# Fitting a minibinder to ribosomal protein eS4

An isoleucine near the start of the target chain sits where both helices of a small binder, and the loop joining them, come together. The target is the arthropod small ribosomal subunit protein eS4, or possibly one domain of it, and the binder is 64 residues long.

Target sequence: MQRLIKVDGEVRTDSNYPAGFMDVITIDNTGEYFRLVYNVKGCFAIHRITAEYKLCKVRRVQVGPKGIPFITTHDGRTIRYPDPLVKVNDTIQLDIATNKIMDFIKFDSGNLWMIIGGCNLGRVGTTINRERYPGSFDIAHVKDALGHLFATRLNNVFIIGKGSKAYISLPRDKGC

Starting binder: PSPVYEFLEAIVRILEYLKRRNDRSQASLIRRLLRIASQMLKNSDDREGKRKLREARRRYRELA

Predicted starting complex, target first:
């Protein structure tokens, strides 16, 4: 009987495989699951969870061989036959055991977001004003839950909930 | 107990198991997880979590 640590349901032994944001760590001796998230100070926090799923941001929507549609997620996963309404920057709720999309959340203002990069790492809010710069990267002008306005690259904005309801537990401001 | 304490407690149990089997295949992953836990506790007032981190580090040294 094997008692090993899994990251996203897979045993990892490679020293170059980092655990990162939204990853689910499974400790097999008790079937315990833990999720890595950011707190409001931009540091990792960990939560015990009961359901083995993760949120994944859609990076690409493509058509593969034989016209088969697929998406590529922020963590490098490829998922075939996504719902046609799933677009780039949307968030999927992925069942880790089956690699199936359980639900998805549109990248729209009014949905709960978290900043996953830059100097505003870990901030949350619901207000997004997207601005596209031709020939350059996209900028999101956002307002966090405390009313602070800032600009960030669009790729730093990770949708984590529908409206104000989070699909993951958010940490209280402790530690770090 | 705090979420970090629960995480570290599970790490200690797996470290005990791996030591009995002399299995070092996940040592680098465990070191990274302990580093992450250490950062979570750095400016924390979680005394139980810090105590558990010290225990986990001791057992990690015995494995590695």
């Amino acid at each position: 009987m094997q008692r090993l640590i899994k990251v996203d349901g897979e045993v990892r032994t490679d020293s170059n495989y980092p655990a990162g944001f939204m990853d689910v760590i499974t400790i097999d001796n008790t079937g315990e699951y833990f999720r890595l998230v950011y707190n409001v100070k931009g540091c990792f926090a960990i939560h015990r969870i009961t359901a083995e799923y993760k949120l994944c941001k859609v990076r690409r929507v493509q058509v593969g061989p034989k016209g088969i549609p697929f998406i590529t997620t922020h963590d490098g996963r490829t998922i075939r036959y996504p719902d046609p309404l799933v677009k780039v920057n949307d968030t999927i709720q992925l069942d880790i055991a089956t690699n199936k999309i359980m639900d998805f959340i549109k990248f729209d203002s009014g949905n709960l977001w978290m900043i996953i990069g830059g100097c505003n790492l870990g901030r949350v809010g619901t207000t997004i004003n997207r601005e596209r710069y031709p020939g350059s990267f996209d900028i999101a002008h956002v307002k966090d839950a405390l009313g602070h306005l800032f600009a960030t690259r669009l790729n730093n904005v990770f949708i984590i909930g529908k409206g104000s309801k989070a699909y993951i537990s958010l940490p209280r401001d402790k530690g770090c | 107990p705090s979420p970090v304490y629960e995480f570290l407690e599970a790490i200690v149990r797996i470290l005990e198991y791996l030591k009995r089997r002399n299995d070092r295949s996940q040592a680098s992953l465990i070191r990274r997880l302990l580093r992450i836990a250490s950062q979570m506790l750095k400016n924390s007032d979680d005394r139980e979590g810090k105590r558990k981190l010290r225990e986990a580090r001791r057992r990690y040294r015995e494995l590695a």

That isoleucine is the target's Ile5. It belongs to a largely nonpolar surface that continues over Ile25, Ile27, Phe34, Leu36, Phe44 and Ile46, with charged residues such as Glu32 and Arg48 at the rim. All structures and changes in binding described here come from computation, and none has been checked by experiment. Each design makes one substitution in the binder and is compared with the current lead, initially the starting sequence.

## The helix faces and their margins

L29A, in the second helix, ranks worse than the start. The binder's Leu29 rests against the target's Ile5 and Val7, whereas the alanine version cannot be placed on the target with confidence. A methyl group is probably too short to reach these nonpolar side chains, and leucine stays.

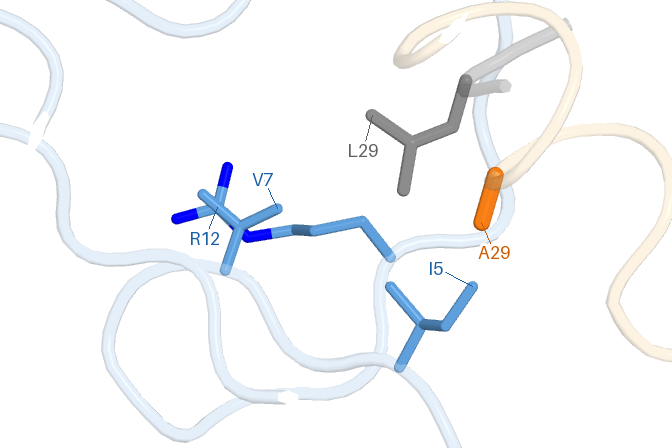
L29A beside target Ile5, Val7 and Arg12, with the old side chain gray, the new one orange and target residues blue. Each close-up shows one of several predicted models, with close polar atoms joined by dashes; some don't hold up in repeat predictions, and the text doesn't count them.

R13D, in the first helix, is predicted to boost binding. Arg13 forms a salt bridge with the target's Glu32, while Asp13 has no persistent partner in this model. The neighboring binder residue, Ile14, gains a contact with target Leu4. These changes do not readily explain the gain, although they suggest that an exposed salt bridge can be dispensable. R13D becomes the current lead.

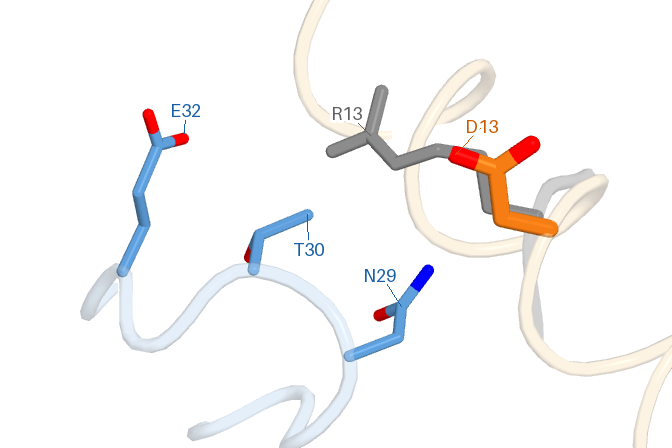
R13D with target Asn29, Thr30 and Glu32.

Q39K comes out behind in the prediction. Gln39, in the second helix, only grazes the target's Cys43 and Cys176, and lysine grazes Cys176 alone. Such faint contacts say little about the cause, though the added positive charge finds no acidic partner. The lead keeps glutamine.

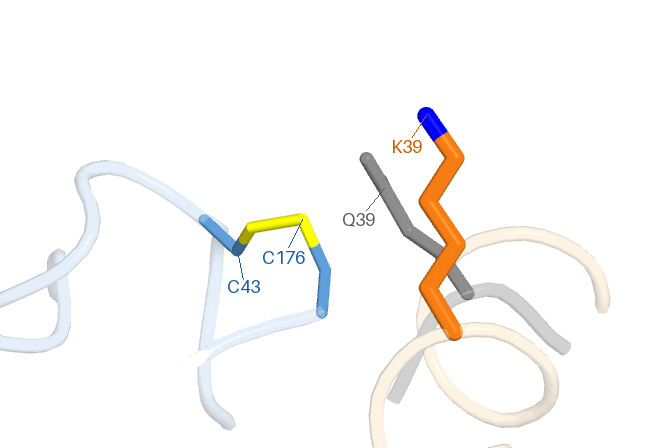
Q39K near target Cys43 and Cys176.

## The connecting loop and the first helix

Q26P is expected to reduce affinity. From the loop between the helices, Gln26 lies against target Leu4 and Ile5 and hydrogen-bonds to the backbone of Ile5 and Arg12. Proline has no side-chain amide to make those bonds and merely brushes Ile5. The binder's Phe7 and Ile11 also lose contact with target Ile27, suggesting that the loop helps position the first helix. Gln26 is retained.

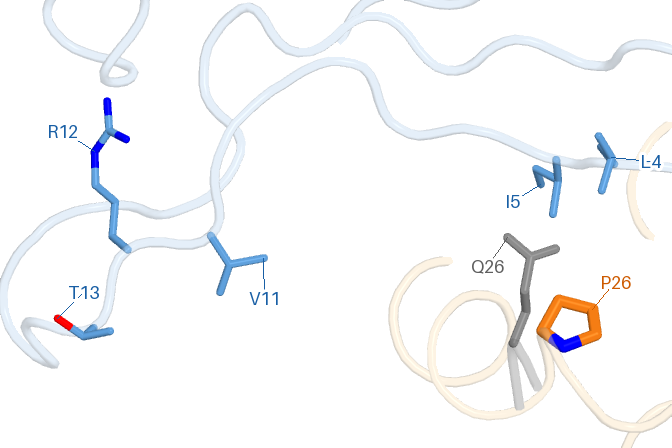
Q26P with target Leu4, Ile5 and Arg12.

I14Y ranks far worse than the current lead. Ile14, in the first helix, nestles among the target's Leu4, Ile5 and Ile27, and with tyrosine there the model finds no reliable binding arrangement. A long, rigid ring with a polar tip may simply not fit a space that suits a compact aliphatic group. The substitution is dropped.

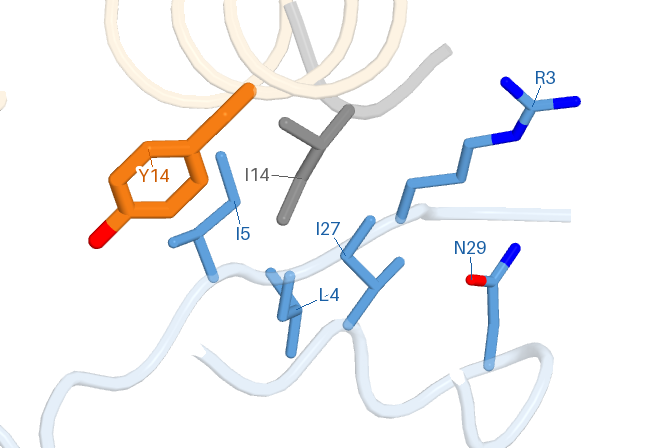
I14Y among target Leu4, Ile5 and Ile27.

I14V is predicted to be harmless, ranking about level with the lead. Valine keeps the contact with target Ile5 and touches Arg3 in place of Leu4 and Ile27. Elsewhere, the binder's Tyr17 picks up Leu4, and its Arg32 leaves Pro18. Valine shares isoleucine's branched, nonpolar character, which probably explains why losing a carbon is tolerated when adding a ring is not. With no advantage to valine, Ile14 remains.

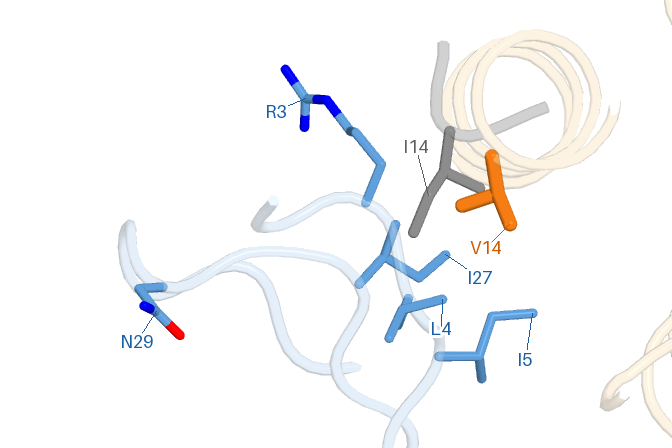
I14V with target Arg3, Leu4, Ile5 and Ile27.

With F7W, also in the first helix, predicted binding diminishes. Phe7 covers the target's Ile27, Phe34 and Ile46. Tryptophan keeps both isoleucines but exchanges Phe34 for Leu36. The second helix feels the change too: Ile36 loses target Ile46 and Arg32 loses Pro18, while Gln39 settles against Cys43. The larger ring seems to disturb the surrounding fit, and it is not adopted.

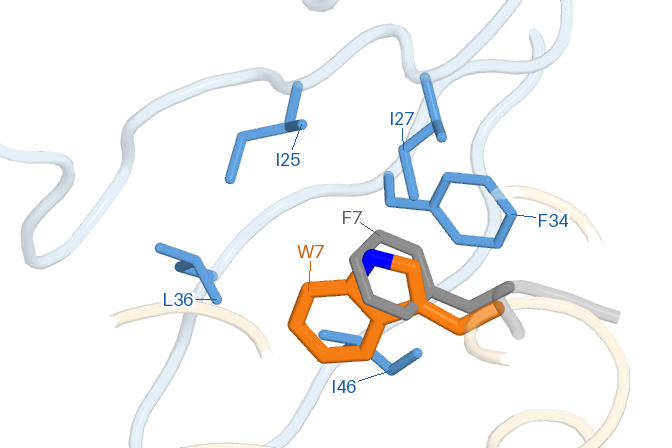
F7W against target Ile27, Phe34, Leu36 and Ile46.

F7R falls far behind in the prediction. The phenyl ring's contacts with target Ile27, Phe34 and Ile46 give way to a complex too uncertain to interpret. Arginine would bring a charge onto a greasy patch, where giving up its surrounding water is costly. Together with tryptophan, this suggests that position 7 is sensitive to both size and polarity, and Phe7 stays.

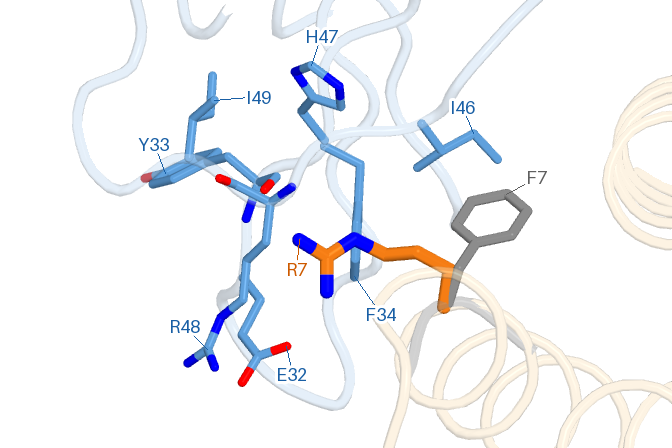
F7R laid onto the earlier design's pose, near target Phe34, Ile46 and Arg48.

Q26V is predicted to be very harmful. Where glutamine reaches the backbone of target Ile5 and Arg12, valine offers no side-chain hydrogen bonds, and the binder has no dependable placement. Both replacements at position 26 remove the amide, so its bonds are a likely reason that glutamine is preferred, even next to nonpolar Leu4 and Ile5. The lead still carries R13D alone.

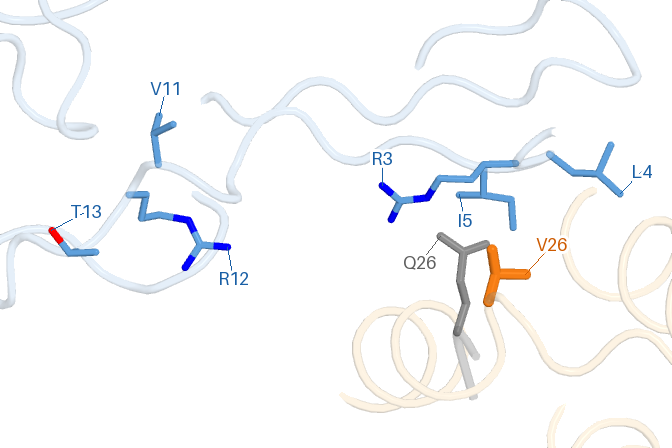
Q26V beside target Leu4, Ile5 and Arg12.

## The His47 strand and the second helix

P3E, at the start of the first helix, ranks far better than the current lead. Pro3 makes only glancing contact with target Phe34 and Ile46. Glutamate lies along His47 and hydrogen-bonds both to that residue and to the backbone of Arg48. The binder's Ile36 also gains target Ala45, although Ile11 loses Ile27 and Arg32 loses Pro18. A flexible side chain tipped with hydrogen-bond acceptors appears well matched to this polar stretch of strand. The current lead is now P3E+R13D.

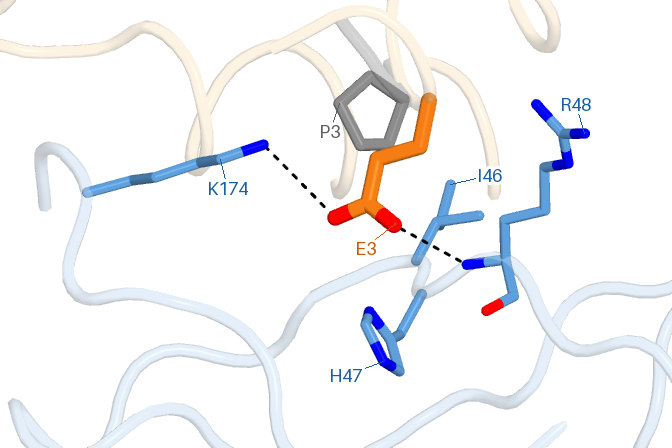
P3E with target Ile46, His47 and Arg48.

L29W is expected to reduce affinity sharply. Leu29 contacts target Ile5 and Val7, while tryptophan gives up Ile5 and spreads over Val7, Arg12, Pro18 and Ala19. The binder's Ile11 gains Ile5, but Gln26 loses Leu4. Touching more of the target is no guarantee of a better fit. Since alanine also ranks below leucine, this position seems to need a medium-sized side chain that can sit against Ile5, and Leu29 is kept.

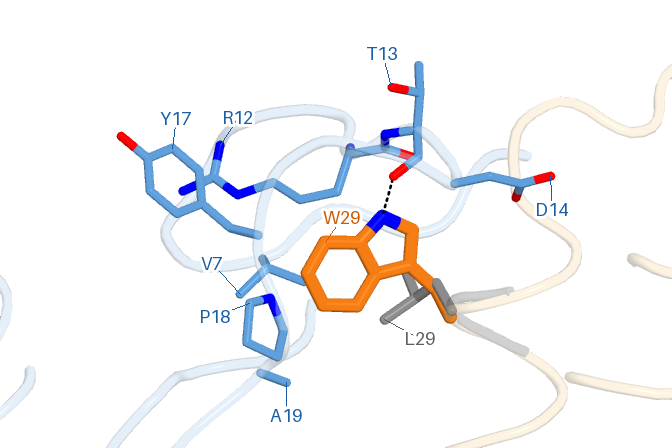
L29W with target Val7, Arg12, Pro18 and Ala19.

R32F, about one turn further along the second helix, is expected to enhance affinity. Arg32 hydrogen-bonds to the backbone of target Ala19. Phenylalanine gives up that bond and lies against Ala19 and Phe44. The binder's Leu29 gains target Arg12, while Ser25 loses Thr13. Covering nonpolar surface beside another aromatic ring is plausibly worth more here than a hydrogen bond that competes with water. The current lead becomes P3E+R13D+R32F.

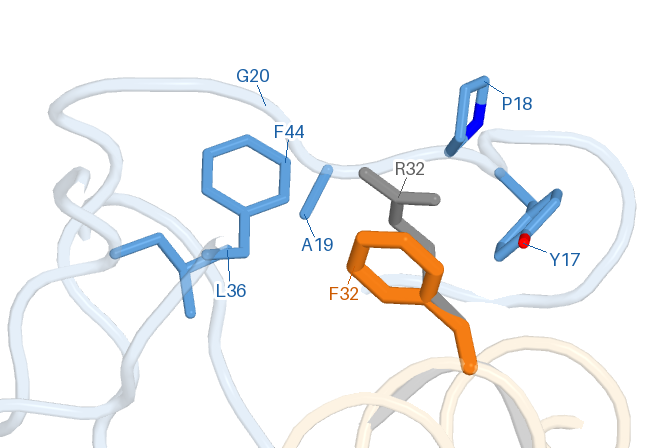
R32F beside target Ala19, Leu36 and Phe44.

M40V ranks worse. Near the far end of the second helix, Met40 reaches the target's Ala45 and Ile46. Valine keeps Ala45 but trades Ile46 for Asp173, a poor partner for a hydrocarbon. Methionine's length and flexibility probably let it reach nonpolar surface that valine cannot, so it remains in the lead.

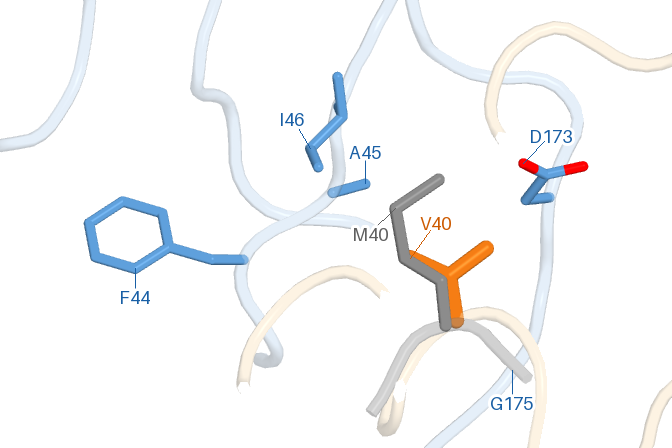
M40V with target Ala45, Ile46 and Asp173.

M40T is predicted to diminish binding. Methionine's packing against target Ala45 and Ile46 is replaced by light touches on Phe44, Ala45, Asp173, Gly175 and Cys176. The binder's Asn43 loses its hydrogen bond to the Cys176 backbone, and Leu29 loses Arg12. Threonine and valine differ in polarity but are both short and branched near the backbone, which points to shape as the shared problem. Met40 stays.

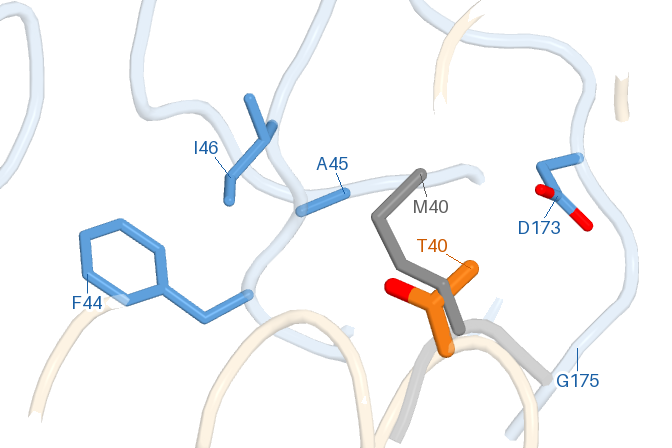
M40T with target Phe44, Ala45, Ile46 and Asp173.

I36A comes out far behind in the prediction. Ile36, midway between binder positions 32 and 40, covers the target's Phe44, Ala45 and Ile46, and alanine retains only Ile46. The binder's Phe32 gains target Leu36, but Asn43 loses its bond to the Cys176 backbone. Removing most of the side chain likely leaves a gap in the nonpolar packing that its neighbors cannot fill. Isoleucine is retained.

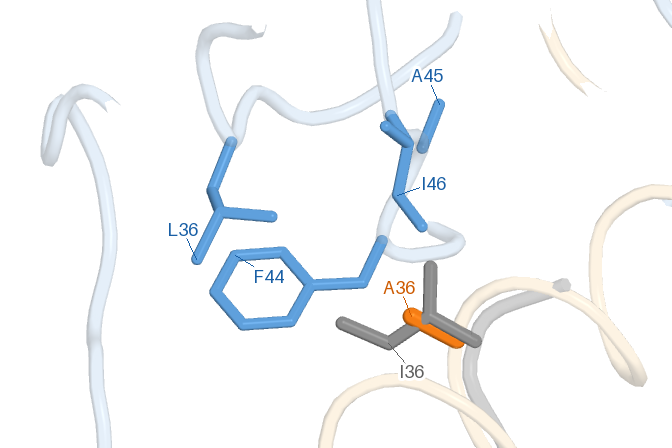
I36A against target Phe44, Ala45 and Ile46.

E3P, which restores the starting residue, ranks worse than the current lead. Glu3's bonds to target His47 and the Arg48 backbone disappear, and proline makes no lasting contact in their place. The distant bond from binder Asn43 to target Cys176 is lost as well. The preference for glutamate thus holds with Phe32 present, and Glu3 is kept.

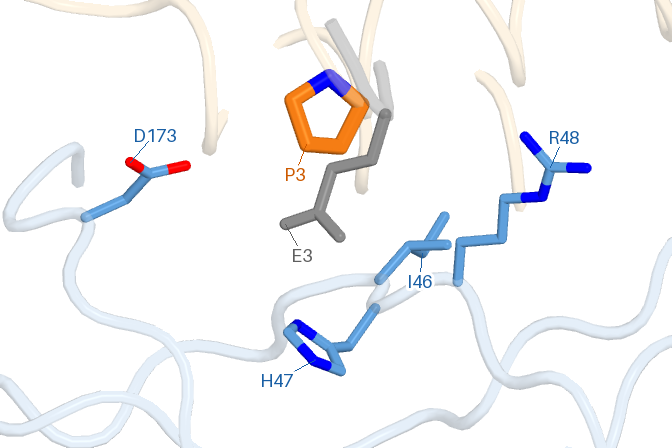
E3P near target Ile46, His47 and Arg48.

## What the eS4 surface favors

The best design overall is P3E+R13D+R32F. It ranks far better than the start, and its interface is predicted with confidence.

Final binder: PSEVYEFLEAIVDILEYLKRRNDRSQASLIRFLLRIASQMLKNSDDREGKRKLREARRRYRELA

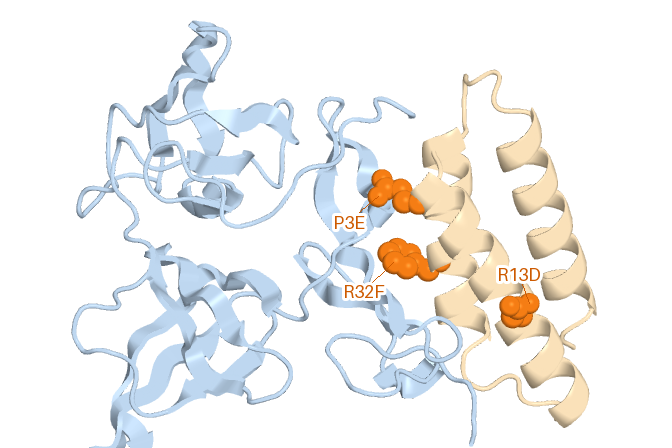
The whole final complex, with the target pale blue, the binder pale orange and the side chains that differ from the start as orange spheres.

The predictions favor a nonpolar center with closely matched side-chain sizes. On the first helix, that means phenylalanine at position 7 over target Ile27, Phe34 and Ile46, and isoleucine or valine at 14 beside Ile5. On the second, it means leucine at 29 against Ile5 and Val7, phenylalanine at 32 against Ala19 and Phe44, and isoleucine at 36 with methionine at 40 along the strand from Phe44 to Ile46. The binder's Ile30 and Leu33 also contact Ile5, although no substitution tests them.

Around that center, the favored polar side chains include two that reach the target's backbone: Gln26, bonding to Ile5 and Arg12, and Glu3, bonding to Arg48 as well as to His47. Aspartate is preferred to arginine at 13. It hydrogen-bonds to target Asn29 in the final model, but that bond is not steady when the substitution first appears, so it is an uncertain explanation.

The predictions argue against larger rings at binder positions 7, 14 and 29, shorter side chains at 29, 36 and 40, and a positive charge at 7 or 39. They also disfavor proline at 3 and removing the amide at 26, both of which sacrifice hydrogen bonds to the target's backbone.